The starting design was a helical minibinder of 93 residues, set against a PadR N-terminal domain-containing transcription regulator from Bacillota.

Target sequence: MIPSQMLKGVLEAAILKIIDNEETYAYLISQKLEEYGFGQISEGTIYPIILRLQKNKYIIGKSRPSPSGPKRKYYNLTDEGKIYLNEFKENWSKLNEAFYKLFTENDKEENNE

Starting binder sequence: GVPRLRKALDEILGHVRSGEITPEEALDFIEGKAVFLEEFVRNGQQKDPQALREMRRLLLEAGQQAFRFLPESAPQEARDRFRAFLRYLQRQQ

Co-folded model of the target and the binder:
Amino acid sequence: MIPSQMLKGVLEAAILKIIDNEETYAYLISQKLEEYGFGQISEGTIYPIILRLQKNKYIIGKSRPSPSGPKRKYYNLTDEGKIYLNEFKENWSKLNEAFYKLFTENDKEENNE
Amino acid sequence: GVPRLRKALDEILGHVRSGEITPEEALDFIEGKAVFLEEFVRNGQQKDPQALREMRRLLLEAGQQAFRFLPESAPQEARDRFRAFLRYLQRQQ
Repeated sequence: MIPSQMLKGVLEAAILKIIDNEETYAYLISQKLEEYGFGQISEGTIYPIILRLQKNKYIIGKSRPSPSGPKRKYYNLTDEGKIYLNEFKENWSKLNEAFYKLFTENDKEENNE
Repeated sequence: GVPRLRKALDEILGHVRSGEITPEEALDFIEGKAVFLEEFVRNGQQKDPQALREMRRLLLEAGQQAFRFLPESAPQEARDRFRAFLRYLQRQQ
């Protein structure tokens, strides 16, 4: 299980990417996070993040009626959200490369790329 | 299930207490869970009467606690919304 301190700051991007992949709602986001290996992240943790993403205008929430009656709130990325997600992906790549070099520094080879 | 709902509701109320979310935002979450539970029951996916009773109790308690955080300056509409929803949950008991 990934420690909560390591998830801090990256869970927003994970949620954004899940929403970017397809129009979705909070319950499905929780399931997707678990499927990708982020662990069992409760809806109580996800909901404030979703609200913050909405307040920051990174996602838009829309309620849709269903044939069975209950309304569900679905989310899509805004242009601002896509920009933020792309910036995260670039920065994450830089961080991942830095850690890769660091973690392989003491291998028997001098190259580690 | 009951443990997952209790955890989520406890977390939501903690967020209200800290000011991270508003009481109205918490009510939105609680309403969504109540609607989801009702659908789950109607589809025959919740057949344990004791678990159902406990989940309904948790939703009522969470709604009541969230209502206590609604400021006196809130619009009457917000107060009426809370009261109507709590009345609905009470009848589910």

Every structure and binding outcome here was computed by a predictive model, and none was measured.

The binder's first two helices formed the interface. On helix 1, Glu11 hydrogen-bonded to target Ser42, while Ile12 and His15 lay against the target helix bearing Gly44, Tyr47 and Pro48. On helix 2, Phe29 rested on target Glu43 and Tyr47, Lys33 formed a salt bridge with that glutamate, and Val35 and Glu39 reached Pro70 in a target loop. This design served as the first lead.

## Trial 1: Positions 11 and 25

Aspartate went in place of Glu11, the partner of target Ser42, and leucine in place of Glu25, which touched target Leu51 and hydrogen-bonded through its backbone to target Tyr47. The prediction flagged a large possible loss of affinity, and the pair was dropped. The binder shifted and both hydrogen bonds disappeared. Aspartate may have been too short to reach the serine, though neither substitution was tested alone.

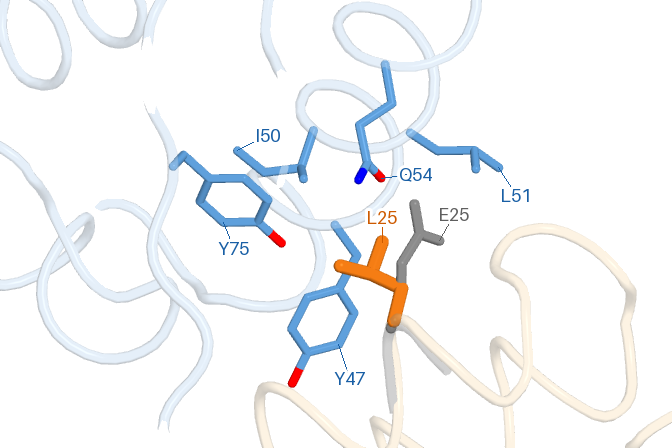
Leucine (orange) in place of Glu25 (gray), with the old binder laid onto the new pose and target residues including Tyr47, Ile50 and Leu51 in blue. Each close-up shows one of several predicted models, with close polar atoms joined by dashes; the text goes by what most predictions agree on, which may be fewer bonds.

## Trial 2: Position 39

Serine was tried in place of Glu39, which leaned on target Pro70. Predicted affinity was roughly maintained, and the current lead stayed. Ser39 made no lasting contact, while binder Glu20 met target Pro48, suggesting that the old contact with proline was dispensable.

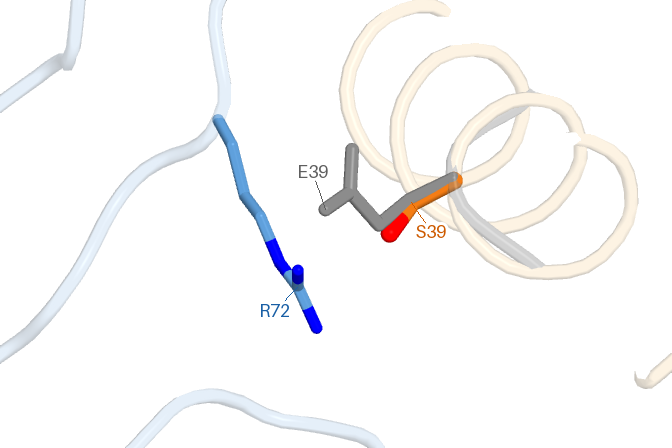
Serine in place of Glu39 near target Arg72, with the old binder laid onto the new pose.

## Trial 3: Positions 20 and 21

A binder loop received valine in place of Glu20, which only grazed the target, and leucine in place of Ile21, which touched target Leu51. Together they made modelled binding little different and were not kept. Leu21 settled against target Tyr47 and Pro48, apparently trading one hydrophobic patch for another of similar value.

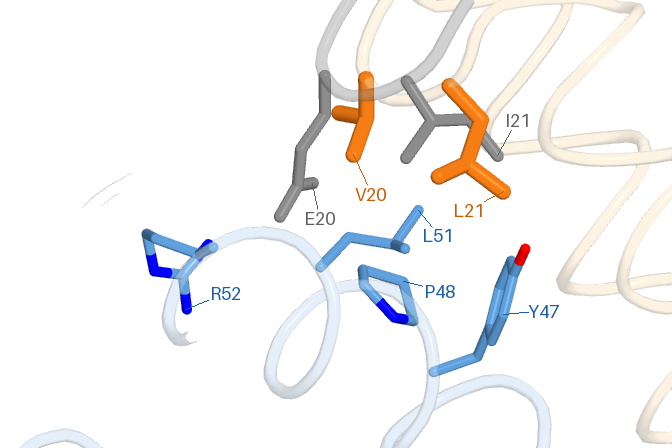
Leucine in place of Ile21 and valine in place of Glu20, with target Tyr47, Pro48, Leu51 and Arg52.

## Trial 4: Position 12

Methionine went in place of Ile12, which sat against target Gly44 and Tyr47. In terms of predicted binding, the variant was superior, and it became the current lead.

Met12 itself retained only the tyrosine contact. Farther away, binder Asp28 gained a salt bridge to target Lys73, and binder Glu31 met target Lys71 and hydrogen-bonded to its backbone. The benefit may therefore have come indirectly, from how helix 2 was seated.

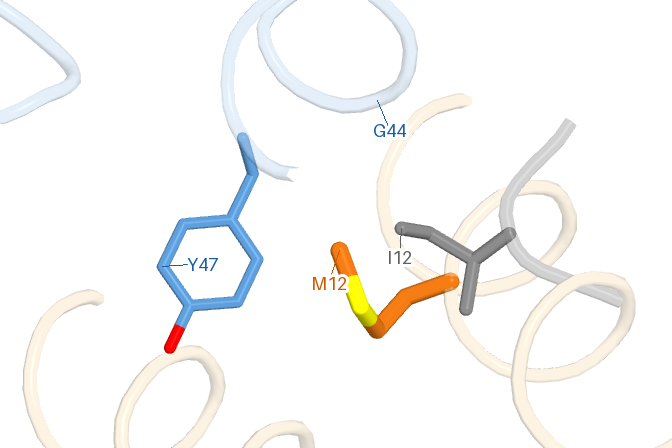
Methionine in place of Ile12, with target Gly44 and Tyr47.

## Trial 5: Position 29

Arginine was put in place of Phe29, whose ring lay on target Glu43 and Tyr47. With this substitution, binding was expected to be far poorer, so the lead stood. The model could not place the binder reliably. A flexible, charged side chain probably could not reproduce the ring's packing, even with a target glutamate nearby.

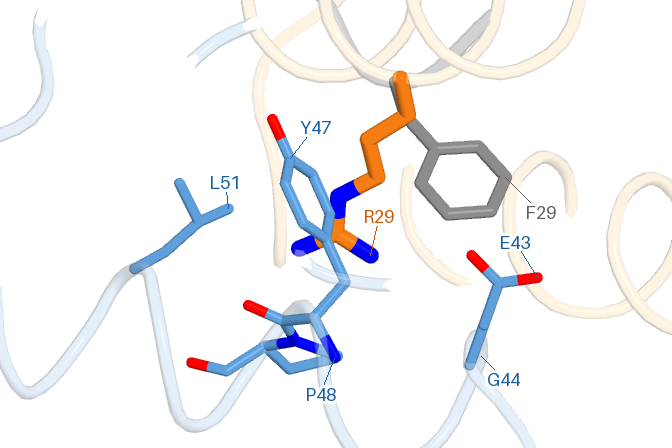
Arginine in place of Phe29, laid onto the earlier pose, with target Glu43, Tyr47 and their neighbours.

## Trial 6: Positions 29, 32 and 35

This trial combined tyrosine in place of Phe29, leucine in place of Gly32 and tryptophan in place of Val35. In the current lead, Phe29 covered target Glu43 and Tyr47, Gly32 skimmed target Lys71 and Arg72, and Val35 nestled among target Ser66, Pro70, Lys71 and Arg72.

According to the model, the trio sharply decreased binding, and it was discarded. No dependable pose emerged. All three side chains grew, so crowding is plausible, but no single one can be blamed.

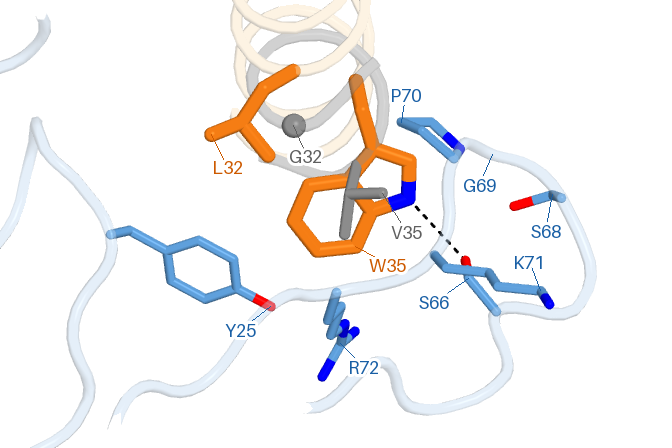
Tryptophan in place of Val35 and leucine in place of Gly32, with target residues including Ser66, Pro70, Lys71 and Arg72.

## Trial 7: Position 31

Threonine went in place of Glu31, which touched target Pro70 and hydrogen-bonded to the backbone of target Lys71. A large possible drop in affinity was flagged by the model, and the lead was unchanged. Thr31 held only the proline, and binder Asp28 lost its salt bridge. The short, branched side chain likely lacked the reach to steady this part of the interface.

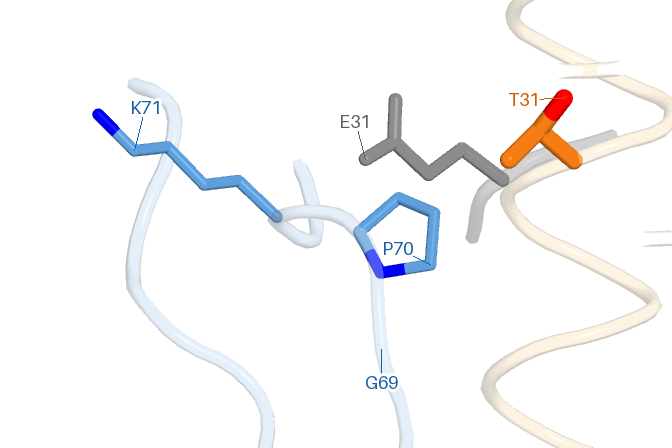
Threonine in place of Glu31, with target Gly69, Pro70 and Lys71.

## Trial 8: Positions 11 and 31

Next came glutamine in place of Glu11 and proline in place of Glu31, the hydrogen-bond partners of target Ser42 and Lys71 respectively. Computed affinity fell steeply relative to the current lead, and neither was kept.

Gln11 still bonded to target Ser42 and added Thr45, whereas Pro31 lost target Lys71 and the Asp28 salt bridge again vanished. Proline tends to disrupt helices, making it the likelier cause, although the pairing leaves that unproven.

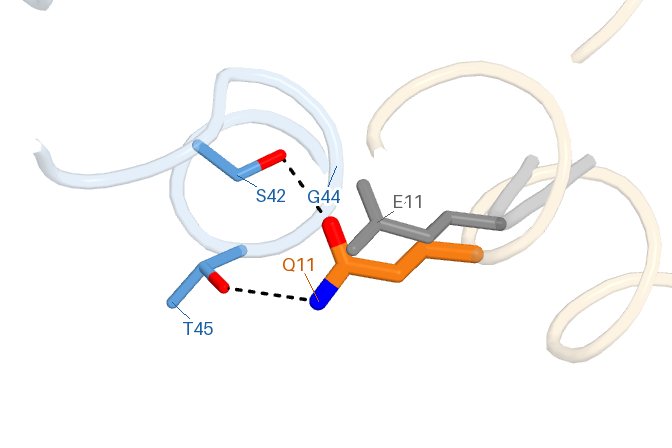
Glutamine in place of Glu11, with target Ser42, Gly44 and Thr45.

## Trial 9: Positions 20 and 29

Phenylalanine went in place of Glu20, which brushed target Pro48, and methionine in place of Phe29, the ring on target Glu43 and Tyr47. The pair made predicted binding much weaker and was set aside. The binder's position became uncertain. Hydrophobicity without a ring may be insufficient at position 29, though the loop substitution could also have contributed.

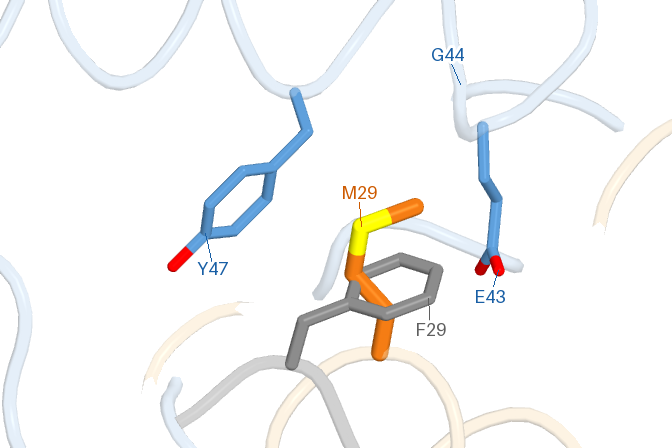
Methionine in place of Phe29, with target Glu43, Gly44 and Tyr47.

## Trial 10: Positions 25 and 31

Alanine was tried in place of Glu25, beside target Tyr47 and Leu51, with glutamine in place of Glu31, beside target Pro70 and Lys71. For modelled binding, the variant was far inferior to the current lead, which stayed.

Ala25 preserved the old contacts, but Gln31 lost target Lys71 and binder Val35 lost much of its packing. Glutamine is about as long as glutamate, hinting that charge also mattered at position 31, though the alanine cannot be cleared.

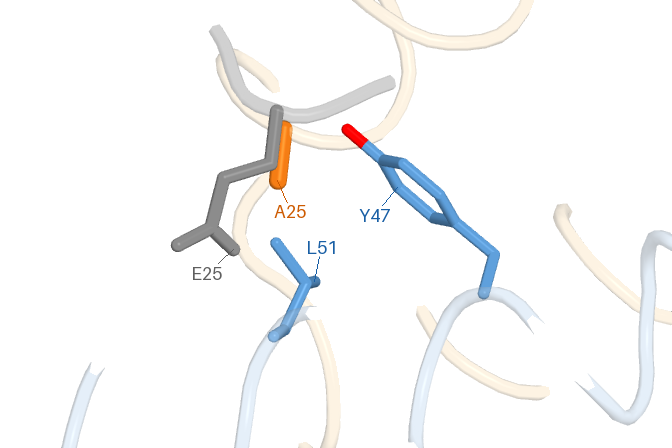
Alanine in place of Glu25, with target Tyr47 and Leu51.

## Trial 11: Positions 29 and 88

Histidine went in place of Phe29, over target Glu43 and Tyr47, and glycine in place of Tyr88, which reached from helix 4 to target Ser68 and Pro70. With both made, binding was expected to be much poorer, and they were dropped. There was no trustworthy pose to inspect. The more polar ring, the missing tyrosine side chain or both could have been responsible.

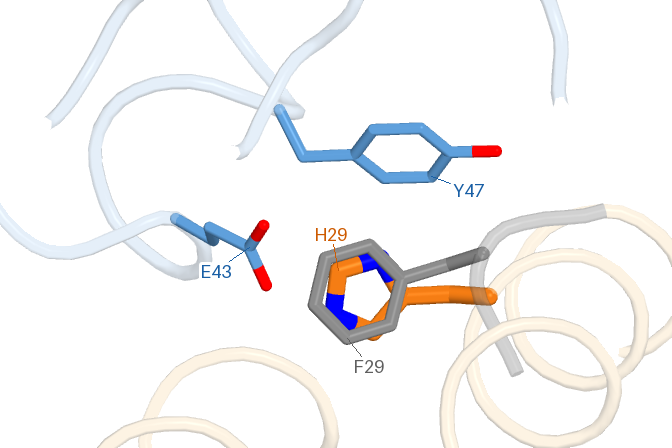
Histidine in place of Phe29, with target Glu43 and Tyr47.

## Trial 12: Position 29

Lysine was tested alone in place of Phe29, again facing target Glu43 and Tyr47. The model indicated greatly decreased binding, leaving the lead as it was. As with arginine, no convincing arrangement was found, suggesting that a possible charge pair could not compensate for the lost ring.

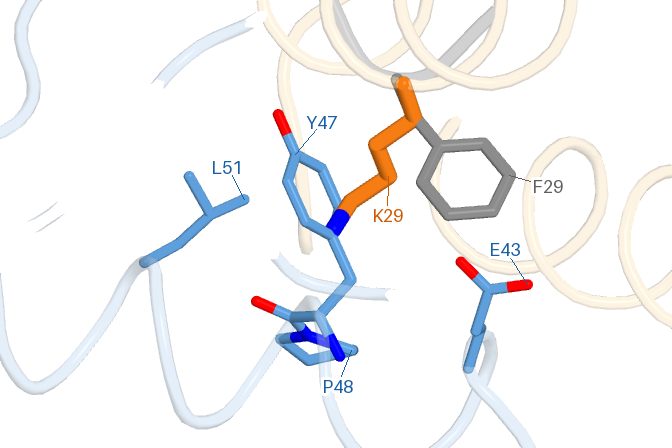
Lysine in place of Phe29, laid onto the earlier pose, with target Glu43, Tyr47, Pro48 and Leu51.

## Trial 13: Positions 12 and 89

Isoleucine returned in place of Met12, which touched target Tyr47, and alanine went in place of Leu89, a helix 4 residue with no stable target contact. The prediction flagged a possible affinity gain, and this became the current lead.

Ile12 regained target Gly44 and binder Ala34 met target Pro70, while binder Glu31 stopped packing against target Lys71. This design differed from the start only at position 89, which points to the alanine as the useful change. Ala89 made no steady contact either, so its effect was presumably indirect.

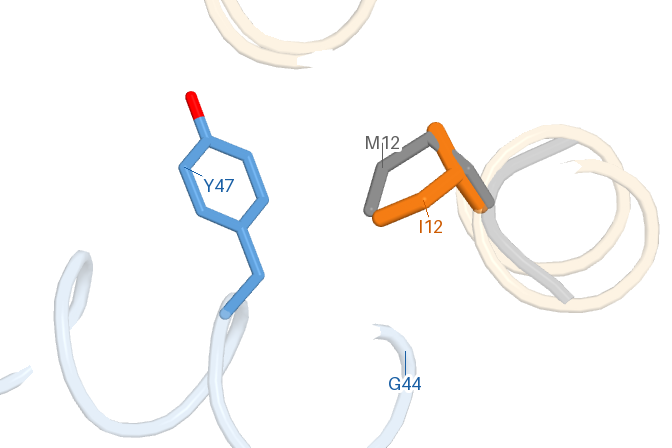
Isoleucine in place of Met12, with target Gly44 and Tyr47.

## Trial 14: Positions 4, 28 and 39

This trial put methionine in place of Arg4, arginine in place of Asp28 and aspartate in place of Glu39. In the current lead, the old residues formed salt bridges with target Glu34, Lys73 and Arg72 respectively. Predicted affinity decreased sharply, and the set was rejected.

Each of those bridges was lost, and Asp39 lay against target Pro70 instead. Poorer charge matching is the likely reason, but the individual effects cannot be separated.

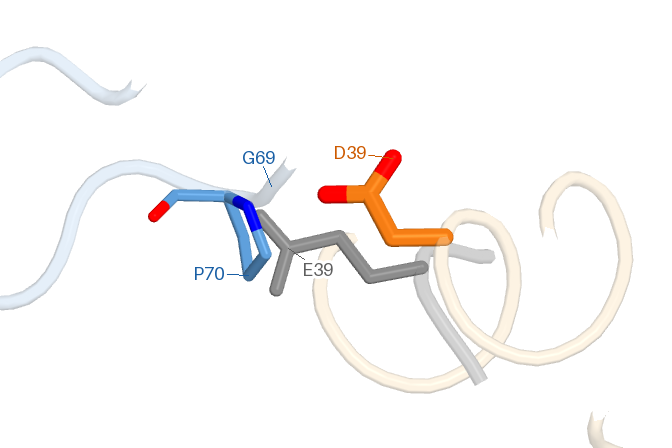
Aspartate in place of Glu39 near target Gly69 and Pro70, with the old binder laid onto the new pose.

## Trial 15: Positions 21, 38 and 39

Valine went in place of Ile21, serine in place of Glu38 and tryptophan in place of Glu39. Ile21 had touched target Tyr47 and Leu51, Glu38 had grazed target Ser68, and Glu39 had paired with target Arg72. The combination made computed binding far weaker and was not carried forward.

Trp39 lay along target Ser68, Gly69 and Pro70, the binder shifted, and the bridges to target Arg72 and Lys73 broke. The new packing apparently did not repay that loss.

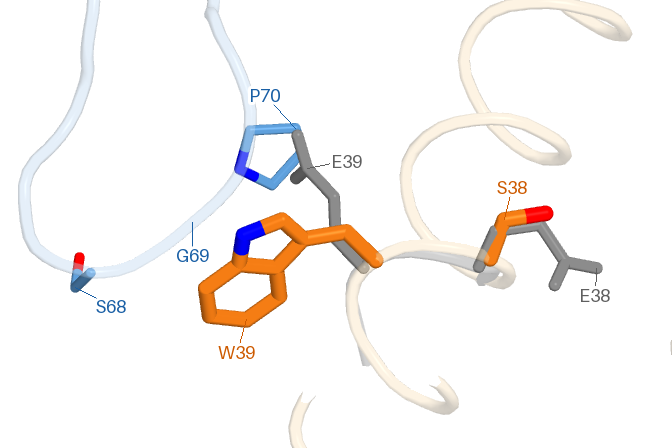
Tryptophan in place of Glu39 and serine in place of Glu38 near target Ser68, Gly69 and Pro70, with the old binder laid onto the new pose.

## Trial 16: Positions 32, 35 and 36

Helix 2 received serine in place of Gly32, alanine in place of Val35 and aspartate in place of Phe36. The glycine had scarcely reached target Lys71 and Arg72, the valine had touched both along with Ser66 and Pro70, and the phenylalanine had rested on target Tyr27. In predicted binding, this variant surpassed the current lead and replaced it.

Ser32 hydrogen-bonded to the backbone of target Lys73 and, with Ala35, packed against target Arg72. Asp36 formed a salt bridge with that arginine despite lying near the like-charged target Glu43, and binder Phe40 took over target Tyr27. A better fit around the arginine probably explains the gain, with credit belonging to the set.

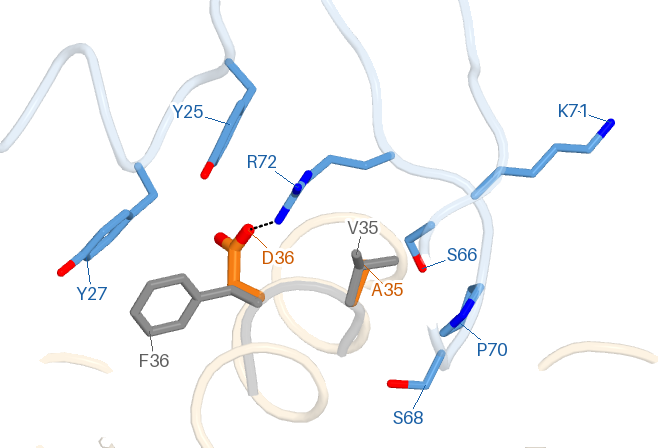
Alanine in place of Val35 and aspartate in place of Phe36, with target residues including Tyr27, Pro70 and Arg72.

## Trial 17: Position 34

Threonine went in place of Ala34, which touched target Pro70. With this change, binding was expected to be comparable, so alanine stayed. Thr34 met the same proline, and its extra atoms seemed to add little.

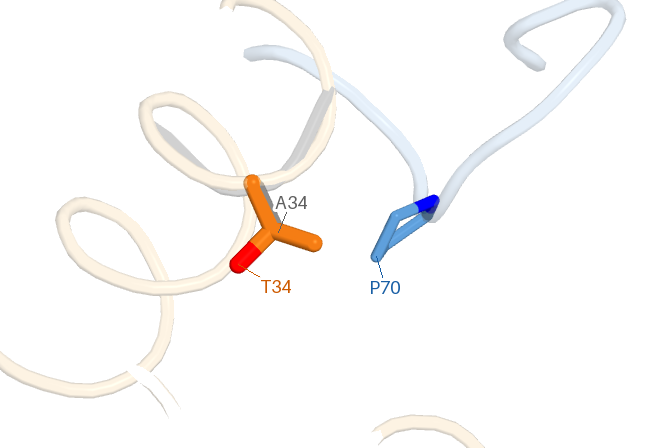
Threonine in place of Ala34, with target Pro70.

## What this target wants

The best design came from trial 16 and ranked far above the start in predicted binding. It differed from the start by Ser32, Ala35, Asp36 and Ala89.

Final binder sequence: GVPRLRKALDEILGHVRSGEITPEEALDFIESKAADLEEFVRNGQQKDPQALREMRRLLLEAGQQAFRFLPESAPQEARDRFRAFLRYAQRQQ

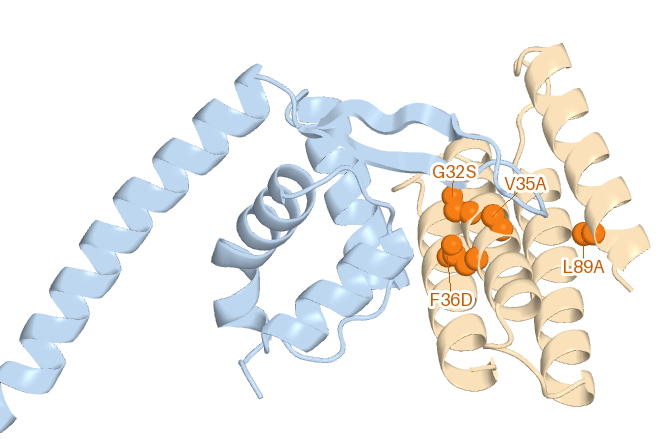
The whole final complex, with the target pale blue, the binder pale orange and side chains that differ from the start as orange spheres.

Against the target helix, the predictions favor phenylalanine at binder position 29, covering target Glu43 and Tyr47. Every variant that replaced it fared far worse, although only arginine and lysine were tested alone. Around it, the best design retained hydrophobic Ile12 and Ile21 and hydrogen bonds from Glu11 and His15.

Along the target's basic stretch of Lys71, Arg72 and Lys73, the predictions favor glutamate at binder position 31 and, on evidence from combined substitutions, acidic side chains at 28, 36 and 39 with small ones at 32 and 35. Away from the contact surface, they favor alanine over leucine at 89. Positions 20, 21 and 34 tolerated some change, as did 39 before it paired with the arginine.

The predictions argue against positive charge at 29, replacing the glutamate at 31, and combinations that break the salt bridges or put bulky side chains at 32, 35 or 39.